# Designing a nanobody against a DinB family protein

The site on this DinB family protein from Bacteroidota mixes charged side chains with hydrophobic patches, spread over helices, strands and loops. A binder has to cover the nonpolar surface without leaving the neighboring charges short of water or partners. All structures here are computer models, and the binding outcomes are predictions drawn from them, not measurements.

Target sequence: MQKQIADRIIFLCDVLPDKFRQIPAADFQTWPQPTKWSQQEILGHLIDSAANNHQRFVRGQIEDTPTVFYQQDQWVNIQAYQQENKDILISLWESYNRHLAHVITQVANENLEKECRGKDGSTVTLAFLIEDYLRHLEHHLHQIIVY

Starting nanobody: QVQLQESGGGLVQAGGSLTLSCAVSGLISSLDRMGWFRQAPGKEREFVAAIITGNGYSYYTDSVKGRFTISRDNAKNTVFLQMNSLKPEDTAVYYCAATRRLSDNVLYFEDNVDYWGQGTQVTVSS

Computed backbone of the complex, before any changes:
């Protein structure tokens, strides 16, 4: 499970950054609707997702049911991804996800049943969080580019 | 458009069981997650249970773990909440909820609900 998910993340990192760089900057920054993220803001959200799931994958193995959640819309807004350099965002997304793929491979099987807690008090396992990270990642990547 | 209609609420004695149903109609294939919330008198609405439509993973608030089970019948487009070992503290209006929005805050469904049902009253007497 961990290896398959990590291999998929590495594949995405091998293929997608060059495709992102080929998207014209004007298109990358276009808001499709007043209340929707641009492609650049979606990529920023995926960096935020990487940061918060990094916390879950590491702290979930060390702490007893750590609480990890974030206000994703506020994070994108406050960090102003729309105004940041496109190449910096692409490089950060790639490097962070290569690192997360490594972290995922290092999660021992006996730790997969350890849990994290959400804002509402509910809990899920690390096994679920690792699978859900990839599902969420590809959901948003498909909003940026066809692959 | 998606429409949600709950049924199955009522009065039950403590220790009893009840099954809530949520009939889902409209553009069902666009939904990422469905679930149940509840609101007790004088309290804020709180998360109870959710199921992810793509893979069937379900999760629960701590106070109902082991007593409640969420399930889905894809053929009938219906979501169920089986409530066992009911307590007076479970008394609330129960709302079916759904979202199209995928969030990696898996445990933070409340801020991403796109569709709400009308609610069904569950009353657990001592």
């Amino acid at each position: 499970m961990q290896k398959q998910i990590a291999d998929r993340i590495i594949f995405l990192c091998d293929v997608l950054p060059d495709k992102f760089r080929q998207i014209p900057a004007a298109d990358f920054q276009t808001w499709p609707q007043p209340t929707k993220w641009s492609q650049q803001e979606i990529l920023g959200h995926l960096i935020d997702s990487a940061a918060n799931n990094h916390q879950r994958f590491v702290r979930g193995q060390i702490e007893d049911t750590p609480t990890v959640f974030y206000q994703q819309d506020q994070w994108v807004n406050i960090q102003a991804y729309q105004q940041e350099n496109k190449d910096i965002l692409i490089s950060l997304w790639e490097s962070y996800n290569r690192h997360l793929a490594h972290v995922i491979t290092q999660v021992a099987n006996e730790n997969l049943e350890k849990e994290c807690r959400g804002k509402d008090g509910s809990t899920v396992t690390l096994a679920f969080l690792i699978e859900d990270y990839l599902r969420h990642l590809e959901h948003h990547l498909h909003q940026i580019i066809v692959y | 458009q998606v429409q949600l209609q709950e049924s199955g609420g009522g009065l039950v004695q403590a220790g009893g069981s009840l099954t809530l149903s949520c009939a889902v109609s409209g553009l069902i294939s666009s939904l990422d997650r469905m679930g149940w919330f509840r609101q007790a008198p004088g309290k804020e609405r709180e998360f109870v249970a959710a199921i992810i439509t793509g893979n069937g993973y379900s999760y629960y608030t701590d106070s109902v773990k082991g007593r409640f089970t969420i399930s889905r019948d894809n053929a009938k487009n219906t979501v169920f909440l089986q409530m066992n070992s009911l307590k007076p503290e479970d008394t609330a209006v129960y709302y079916c909820a759904a979202t199209r929005r995928l969030s990696d805050n898996v445990l933070y469904f409340e801020d991403n609900v796109d569709y709400w049902g009308q609610g069904t009253q569950v009353t657990v007497s001592s």

Numbering is sequential along each chain and follows no antibody scheme. Every substitution is in the nanobody, and each variant is built on the parent sequence, meaning the best design up to that point.

## 1. L102M

Binder Leu102, in CDR3, lies against the helical target residues Arg135, His136 and His139. Next to the parent sequence, the L102M variant is predicted to bind the target better, and it becomes the new parent.

Met102 touches the same residues. Its longer, unbranched side chain may simply fit them more closely.

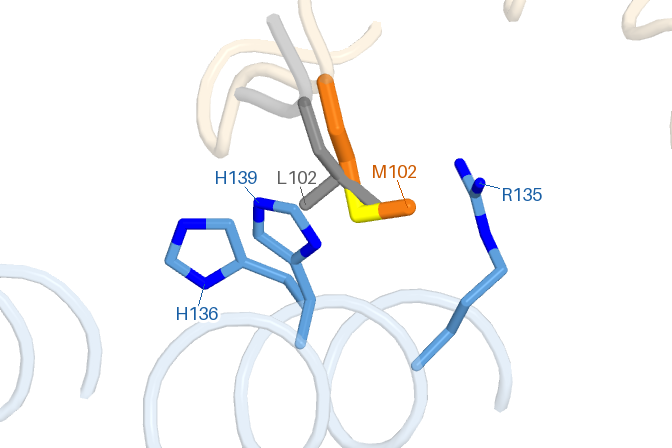
L102M beside target Arg135, His136 and His139, with the old side chain in gray, the new one in orange and target residues in blue. Each close-up shows one of several predicted models, with close polar atoms joined by dashes; the text goes by what most predictions agree on, which may be fewer bonds.

## 2. N105F+V106G

In CDR3, Asn105 hydrogen-bonds to target Arg56 and the Tyr70 backbone and rests on Phe69 and Tyr70, while binder Val106 contacts target Phe128. N105F+V106G gives a better binder in the prediction, and both substitutions are carried forward.

Phe105 occupies a different patch, formed by target Gly118, Ser122, Val124, Phe128 and Leu129, while Gly106 only grazes target Arg56 and Phe69. Burying the ring, perhaps helped by glycine's flexibility, plausibly outweighs the lost hydrogen bonds, but neither substitution is tested alone.

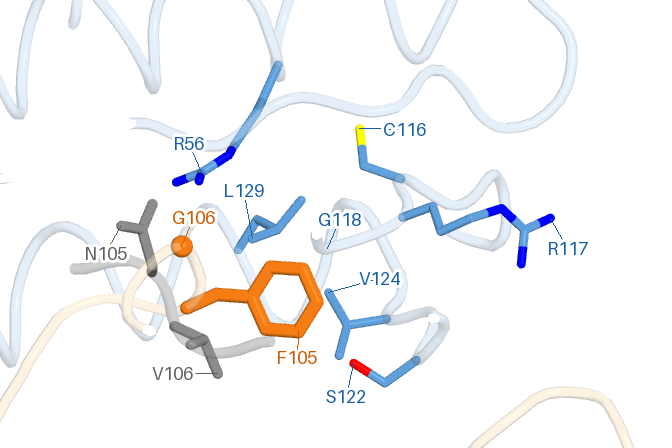
N105F+V106G with target Arg56, Gly118, Ser122, Val124 and Leu129.

## 3. I52L+Y57K+G106S

In CDR2, Ile52 contacts target Phe128, and Tyr57 covers target Val124 and Phe128. Binder Gly106 makes only the light contacts just described. Relative to the parent sequence, I52L+Y57K+G106S is predicted to weaken the association greatly, and it is dropped.

Modeling yields no reliable binding arrangement. Replacing an aromatic ring with a charge over a hydrophobic patch is one possible cause, though the substitutions cannot be separated.

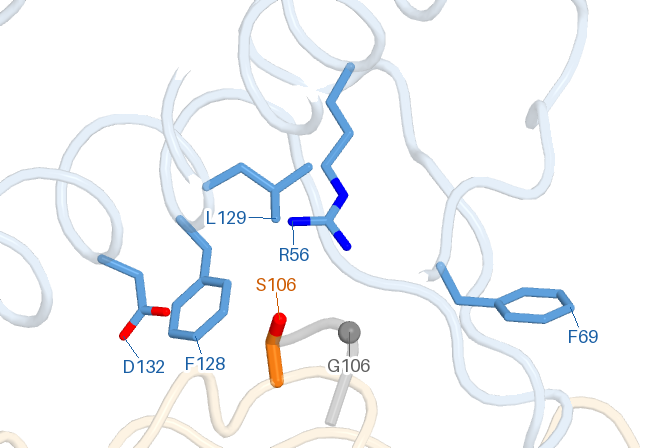
G106S, with the variant laid onto the earlier design's pose, near target Arg56, Phe69 and Phe128.

## 4. M102L

Binder Met102 sits against target Arg135, His136 and His139, and this substitution restores the original leucine. Next to the parent sequence, the M102L variant is expected to bind far worse, so methionine stays.

Leu102 now only brushes target His136 and His139, although it packed well in the starting design. The rearranged CDR3 may depend more on methionine's reach.

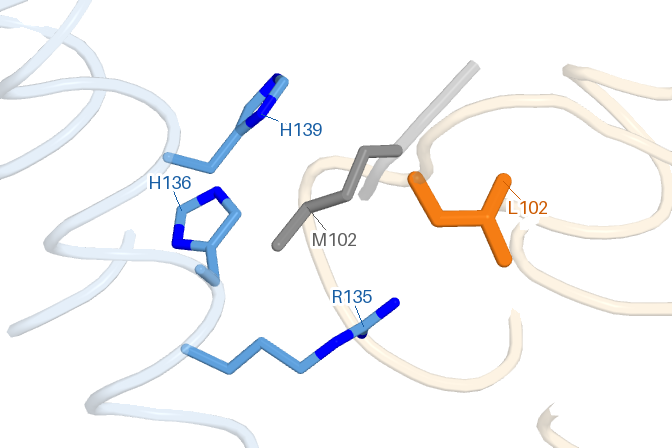
M102L beside target Arg135, His136 and His139.

## 5. L107D

Binder Leu107, in CDR3, rests on target Gln72 in the current parent. L107D yields a worse binder in the prediction and is not kept.

Asp107 still contacts target Gln72 but gains no salt bridge. The likely cost is partly shielding a carboxylate from water with nothing in return.

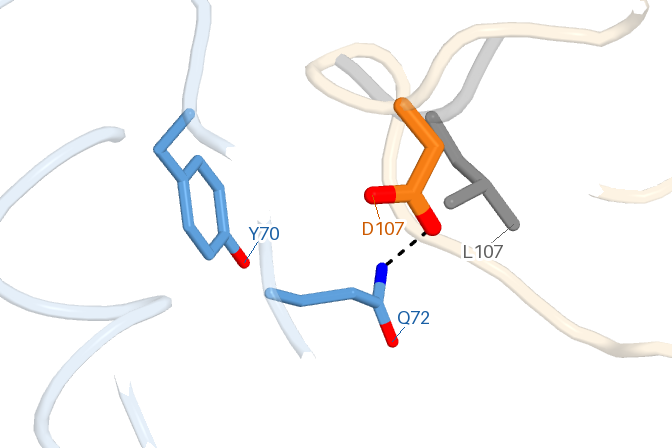
L107D near target Tyr70 and Gln72.

## 6. G106D

Binder Gly106 lies at the fringe of target Arg56 and Phe69. Relative to the parent sequence, G106D is computed to weaken the association, so glycine remains.

Asp106 forms a salt bridge with target Arg56 and contacts Tyr70. However, binder Asp104 loses its own salt bridge to that arginine and its hydrogen bond to target Asn53. The new acid appears to displace an existing partner instead of adding one.

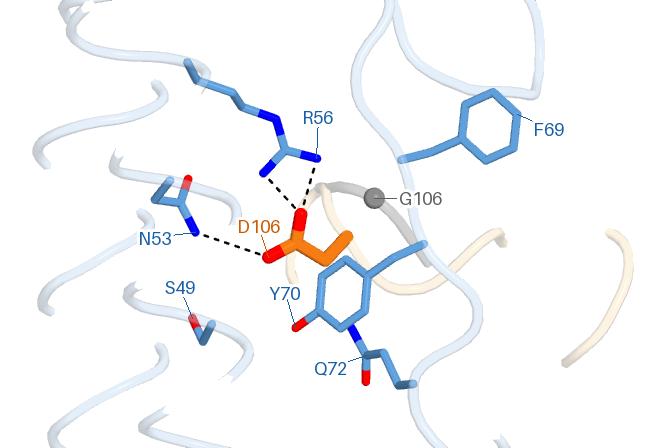
G106D with target Asn53, Arg56, Phe69 and Tyr70.

## 7. I28T+S29D+Y108F

Ile28 and Ser29, in CDR1, make no lasting contact with the target, while CDR3 Tyr108 leans on target Phe69 and Lys119. Next to the parent sequence, the I28T+S29D+Y108F variant is predicted to bind better, and all three substitutions are adopted.

Thr28 and Asp29 also stay clear of the target, and Phe108 only skims target Asp120. Elsewhere, binder Ile52 gains contact with target Arg135, and framework Asp62 and Lys65 gain hydrogen bonds to target Thr123, while binder Asp104 loses those to target Ser49 and Asn53. The benefit may be an indirect shift in fit, and it cannot be assigned to one substitution.

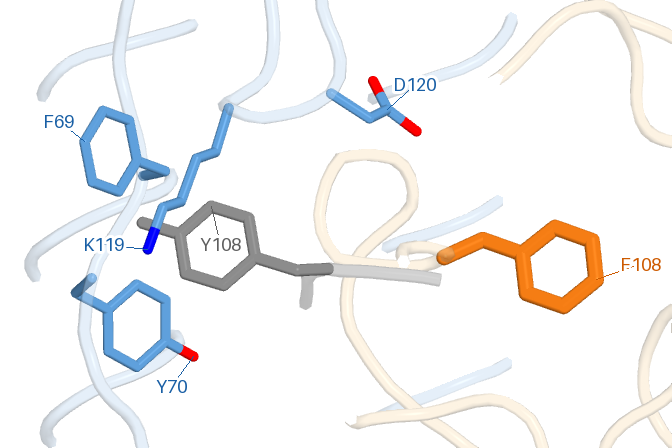
Y108F near target Phe69, Lys119 and Asp120.

## 8. R101Y

Binder Arg101, in CDR3, forms a salt bridge with target Asp73. R101Y makes for a worse binder in the model and is set aside.

Tyr101 hardly reaches target Gln72. The salt bridge is gone, as is a backbone hydrogen bond between binder Gly106 and target Lys119, although binder Asp104 gains hydrogen bonds. Beyond removing a charge, the substitution may disturb how the loop sits.

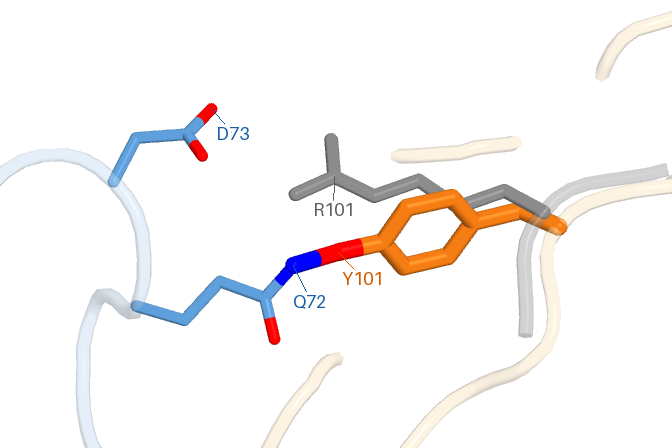
R101Y near target Gln72 and Asp73.

## 9. F105T+G106L+F108K

Binder Phe105 contacts target Arg56, Arg117, Gly118, Val124, Phe128 and Leu129. Binder Gly106 makes backbone hydrogen bonds with target Lys119 and Asp120, and binder Phe108 skims Asp120. Relative to the parent sequence, F105T+G106L+F108K is predicted to weaken the association, and the parent stands.

Leu106 takes over much of the ring's patch but keeps only the backbone bond to target Lys119. Thr105 touches target Phe128 and hydrogen-bonds to Asp132, while binder Lys108 lies against the like-charged target Lys119. Either poorer filling of the patch or charge repulsion could contribute.

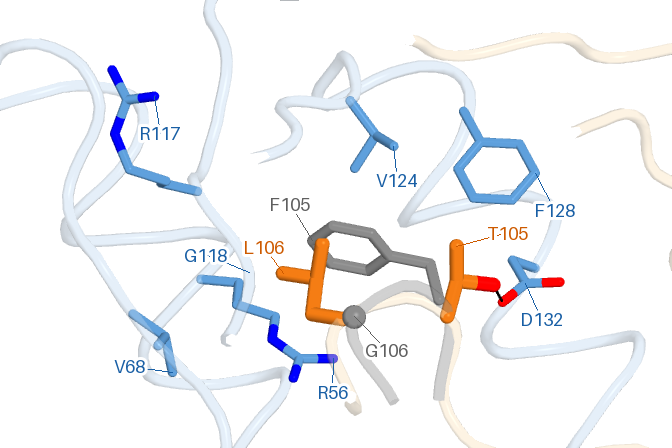
F105T+G106L with target Arg56, Arg117, Val124, Phe128 and Asp132.

## 10. Y59D+L107G

CDR2 Tyr59 covers the target strand residues Ser122 and Val124, and binder Leu107 contacts target Gln72 and Lys119. Next to the parent sequence, the Y59D+L107G variant is expected to bind far worse, and it is discarded.

No dependable model of the complex emerges. Both substitutions remove nonpolar surface, and one puts a charge where a ring covered valine, so either or both could be responsible.

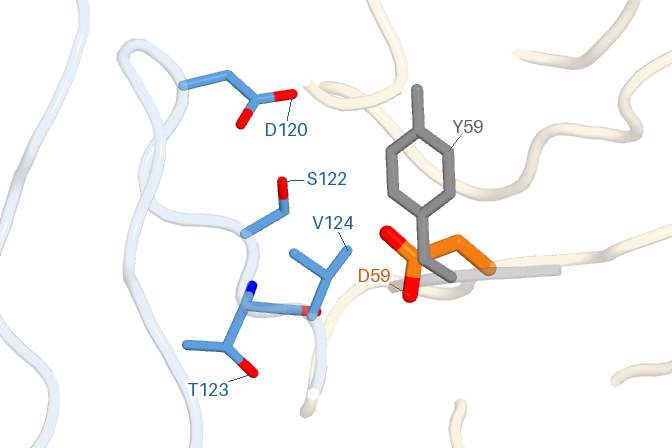
Y59D near target Asp120, Ser122 and Val124.

## 11. D104E+F108T

Binder Asp104 pairs with target Arg56, while binder Phe108 has only its glancing contact with target Asp120. D104E+F108T brings essentially no change in predicted binding, and the parent is retained.

Glu104 trades the salt bridge for hydrogen bonds to target Ser49, Asn53 and Tyr70 and packing against Tyr70 and His136. Thr108 just grazes target Lys119. The gains and losses seem to cancel, suggesting that this polar region can hold an acid in more than one way.

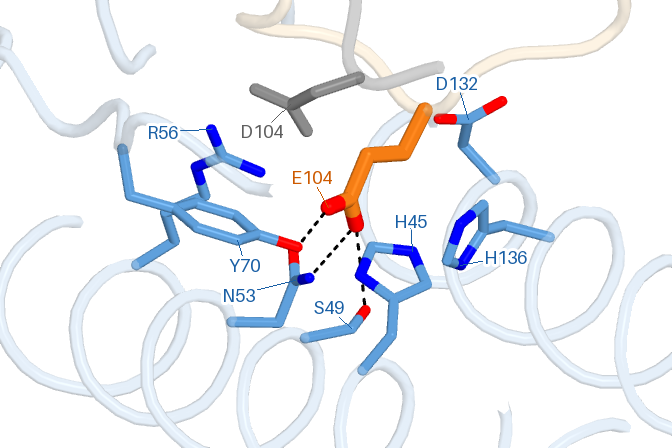
D104E among target Ser49, Asn53, Arg56, Tyr70 and His136.

## 12. Y57N+D104N+F108Y

Binder Tyr57 rests on target Phe128, binder Asp104 pairs with target Arg56, and binder Phe108 lies at the edge of target Asp120. Relative to the parent sequence, Y57N+D104N+F108Y is computed to weaken the association sharply, and it is not pursued.

The variant has no trustworthy modeled pose. Earlier parents accommodate Tyr108, so suspicion falls more on losing the ring at 57 or the charge at 104.

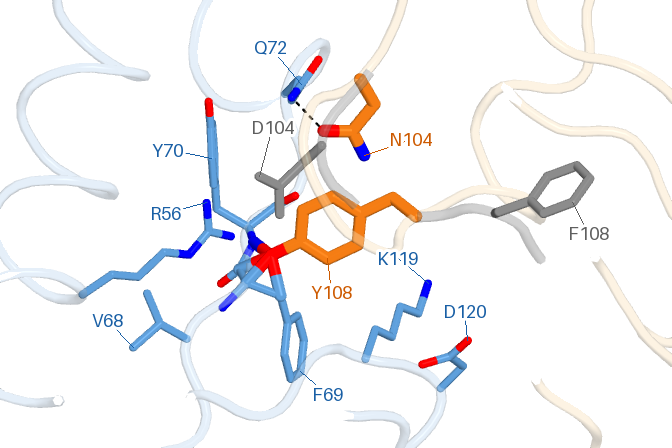
D104N+F108Y near target Arg56, Tyr70, Lys119 and Asp120.

## 13. I52Y

Binder Ile52 contacts the helical target residues Phe128 and Arg135. Next to the parent sequence, the I52Y variant is predicted to bind better, and it becomes the parent.

Tyr52 keeps both partners, and its ring probably offers a broader face to the phenyl and guanidinium groups. Binder Tyr57 also regains target Val124 and hydrogen-bonds to the Thr125 backbone, although some framework hydrogen bonds to target Thr123 are lost.

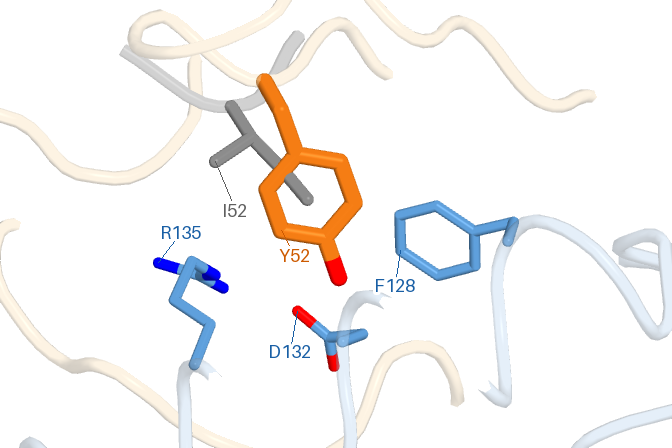
I52Y beside target Phe128, Asp132 and Arg135.

## 14. S103E

Binder Ser103, in CDR3, makes only faint contact with target Gln72. S103E produces a worse binder in the prediction, so serine stays.

Glu103 scarcely touches target Gln72 and His136 and finds no charged partner. Binder Asp104 gains hydrogen bonds, but binder Phe105 loses contact with target Arg56, and binder Phe109 with target Asp120. A second acid beside Asp104 may unsettle the loop.

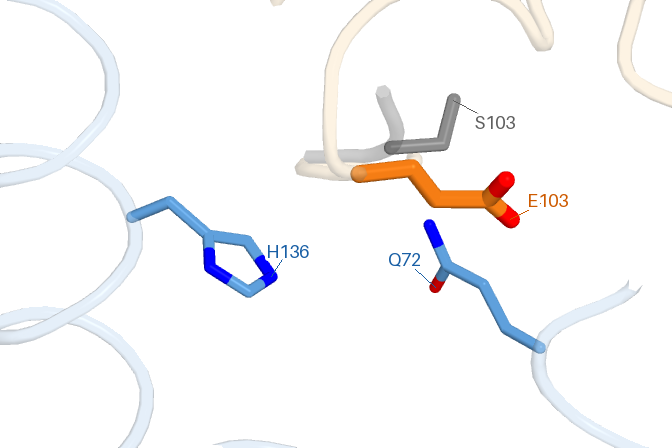
S103E near target Gln72 and His136.

## 15. N55T+R101Y

CDR2 Asn55 brushes target Phe128, and binder Arg101 has no persistent target contact in this parent. Relative to the parent sequence, N55T+R101Y is predicted to weaken the association, and it is not adopted.

Thr55 stays off the target, and Tyr101 hydrogen-bonds to target Gln72. Binder Asp104 moves near the like-charged target Asp132, and binder Gly106 loses its backbone bond to target Asp120. There is no salt bridge at 101 to lose this time, so an altered loop shape better fits both Tyr101 variants, though N55T may contribute here.

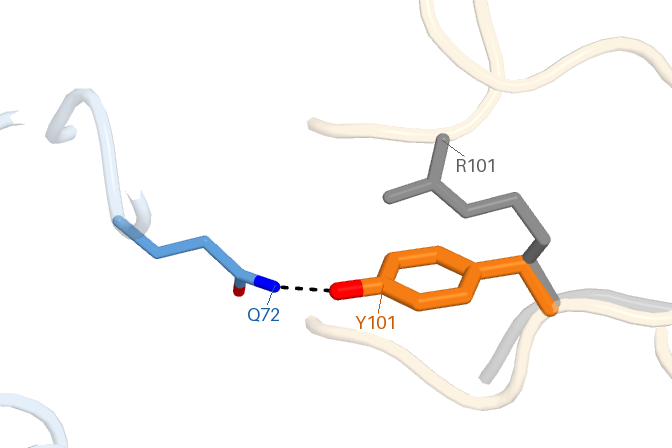
R101Y beside target Gln72.

## The resulting design

The best design overall is variant 13, which carries I28T+S29D+I52Y+L102M+N105F+V106G+Y108F. It is predicted to bind far better than the starting nanobody, and its interface is modeled with confidence.

Final sequence: QVQLQESGGGLVQAGGSLTLSCAVSGLTDSLDRMGWFRQAPGKEREFVAAIYTGNGYSYYTDSVKGRFTISRDNAKNTVFLQMNSLKPEDTAVYYCAATRRMSDFGLFFEDNVDYWGQGTQVTVSS

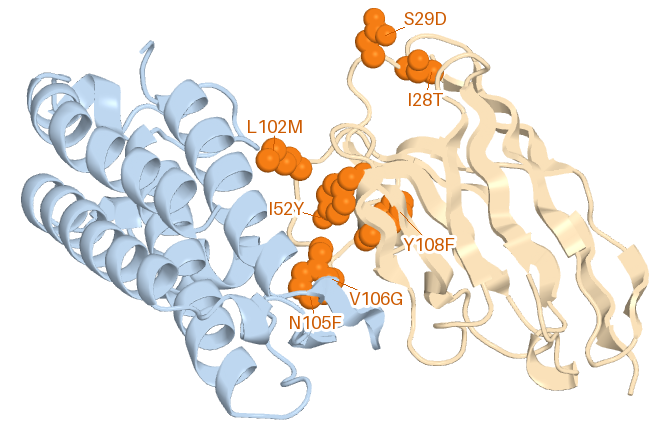
The whole final complex, with the target in pale blue, the binder in pale orange and the side chains that differ from the start as orange spheres.

## What this target wants

The predictions favor aromatic cover for the target surface around Val124, Phe128 and Leu129, supplied by binder Tyr52, Tyr57, Tyr59 and Phe105. They also favor methionine over leucine at binder position 102, against target Arg135, His136 and His139. The evidence is most direct at 52 and 102, where substitutions are tested singly.

In CDR3, the favored pattern includes an acid at 104, glycine at 106 with its backbone bonded to target Asp120, and leucine at 107 against target Gln72. Position 108 appears less demanding. Binder Asp32, Asp62 and Lys65 form salt bridges with target Arg135, Arg117 and Glu115, respectively, though their importance is untested.

The predictions argue against extra acids at binder positions 103, 106 and 107, and against tyrosine in place of Arg101. Every variant that swaps the ring at 57, 59 or 105 for a polar or charged side chain is also predicted to bind worse, although each carries other substitutions too.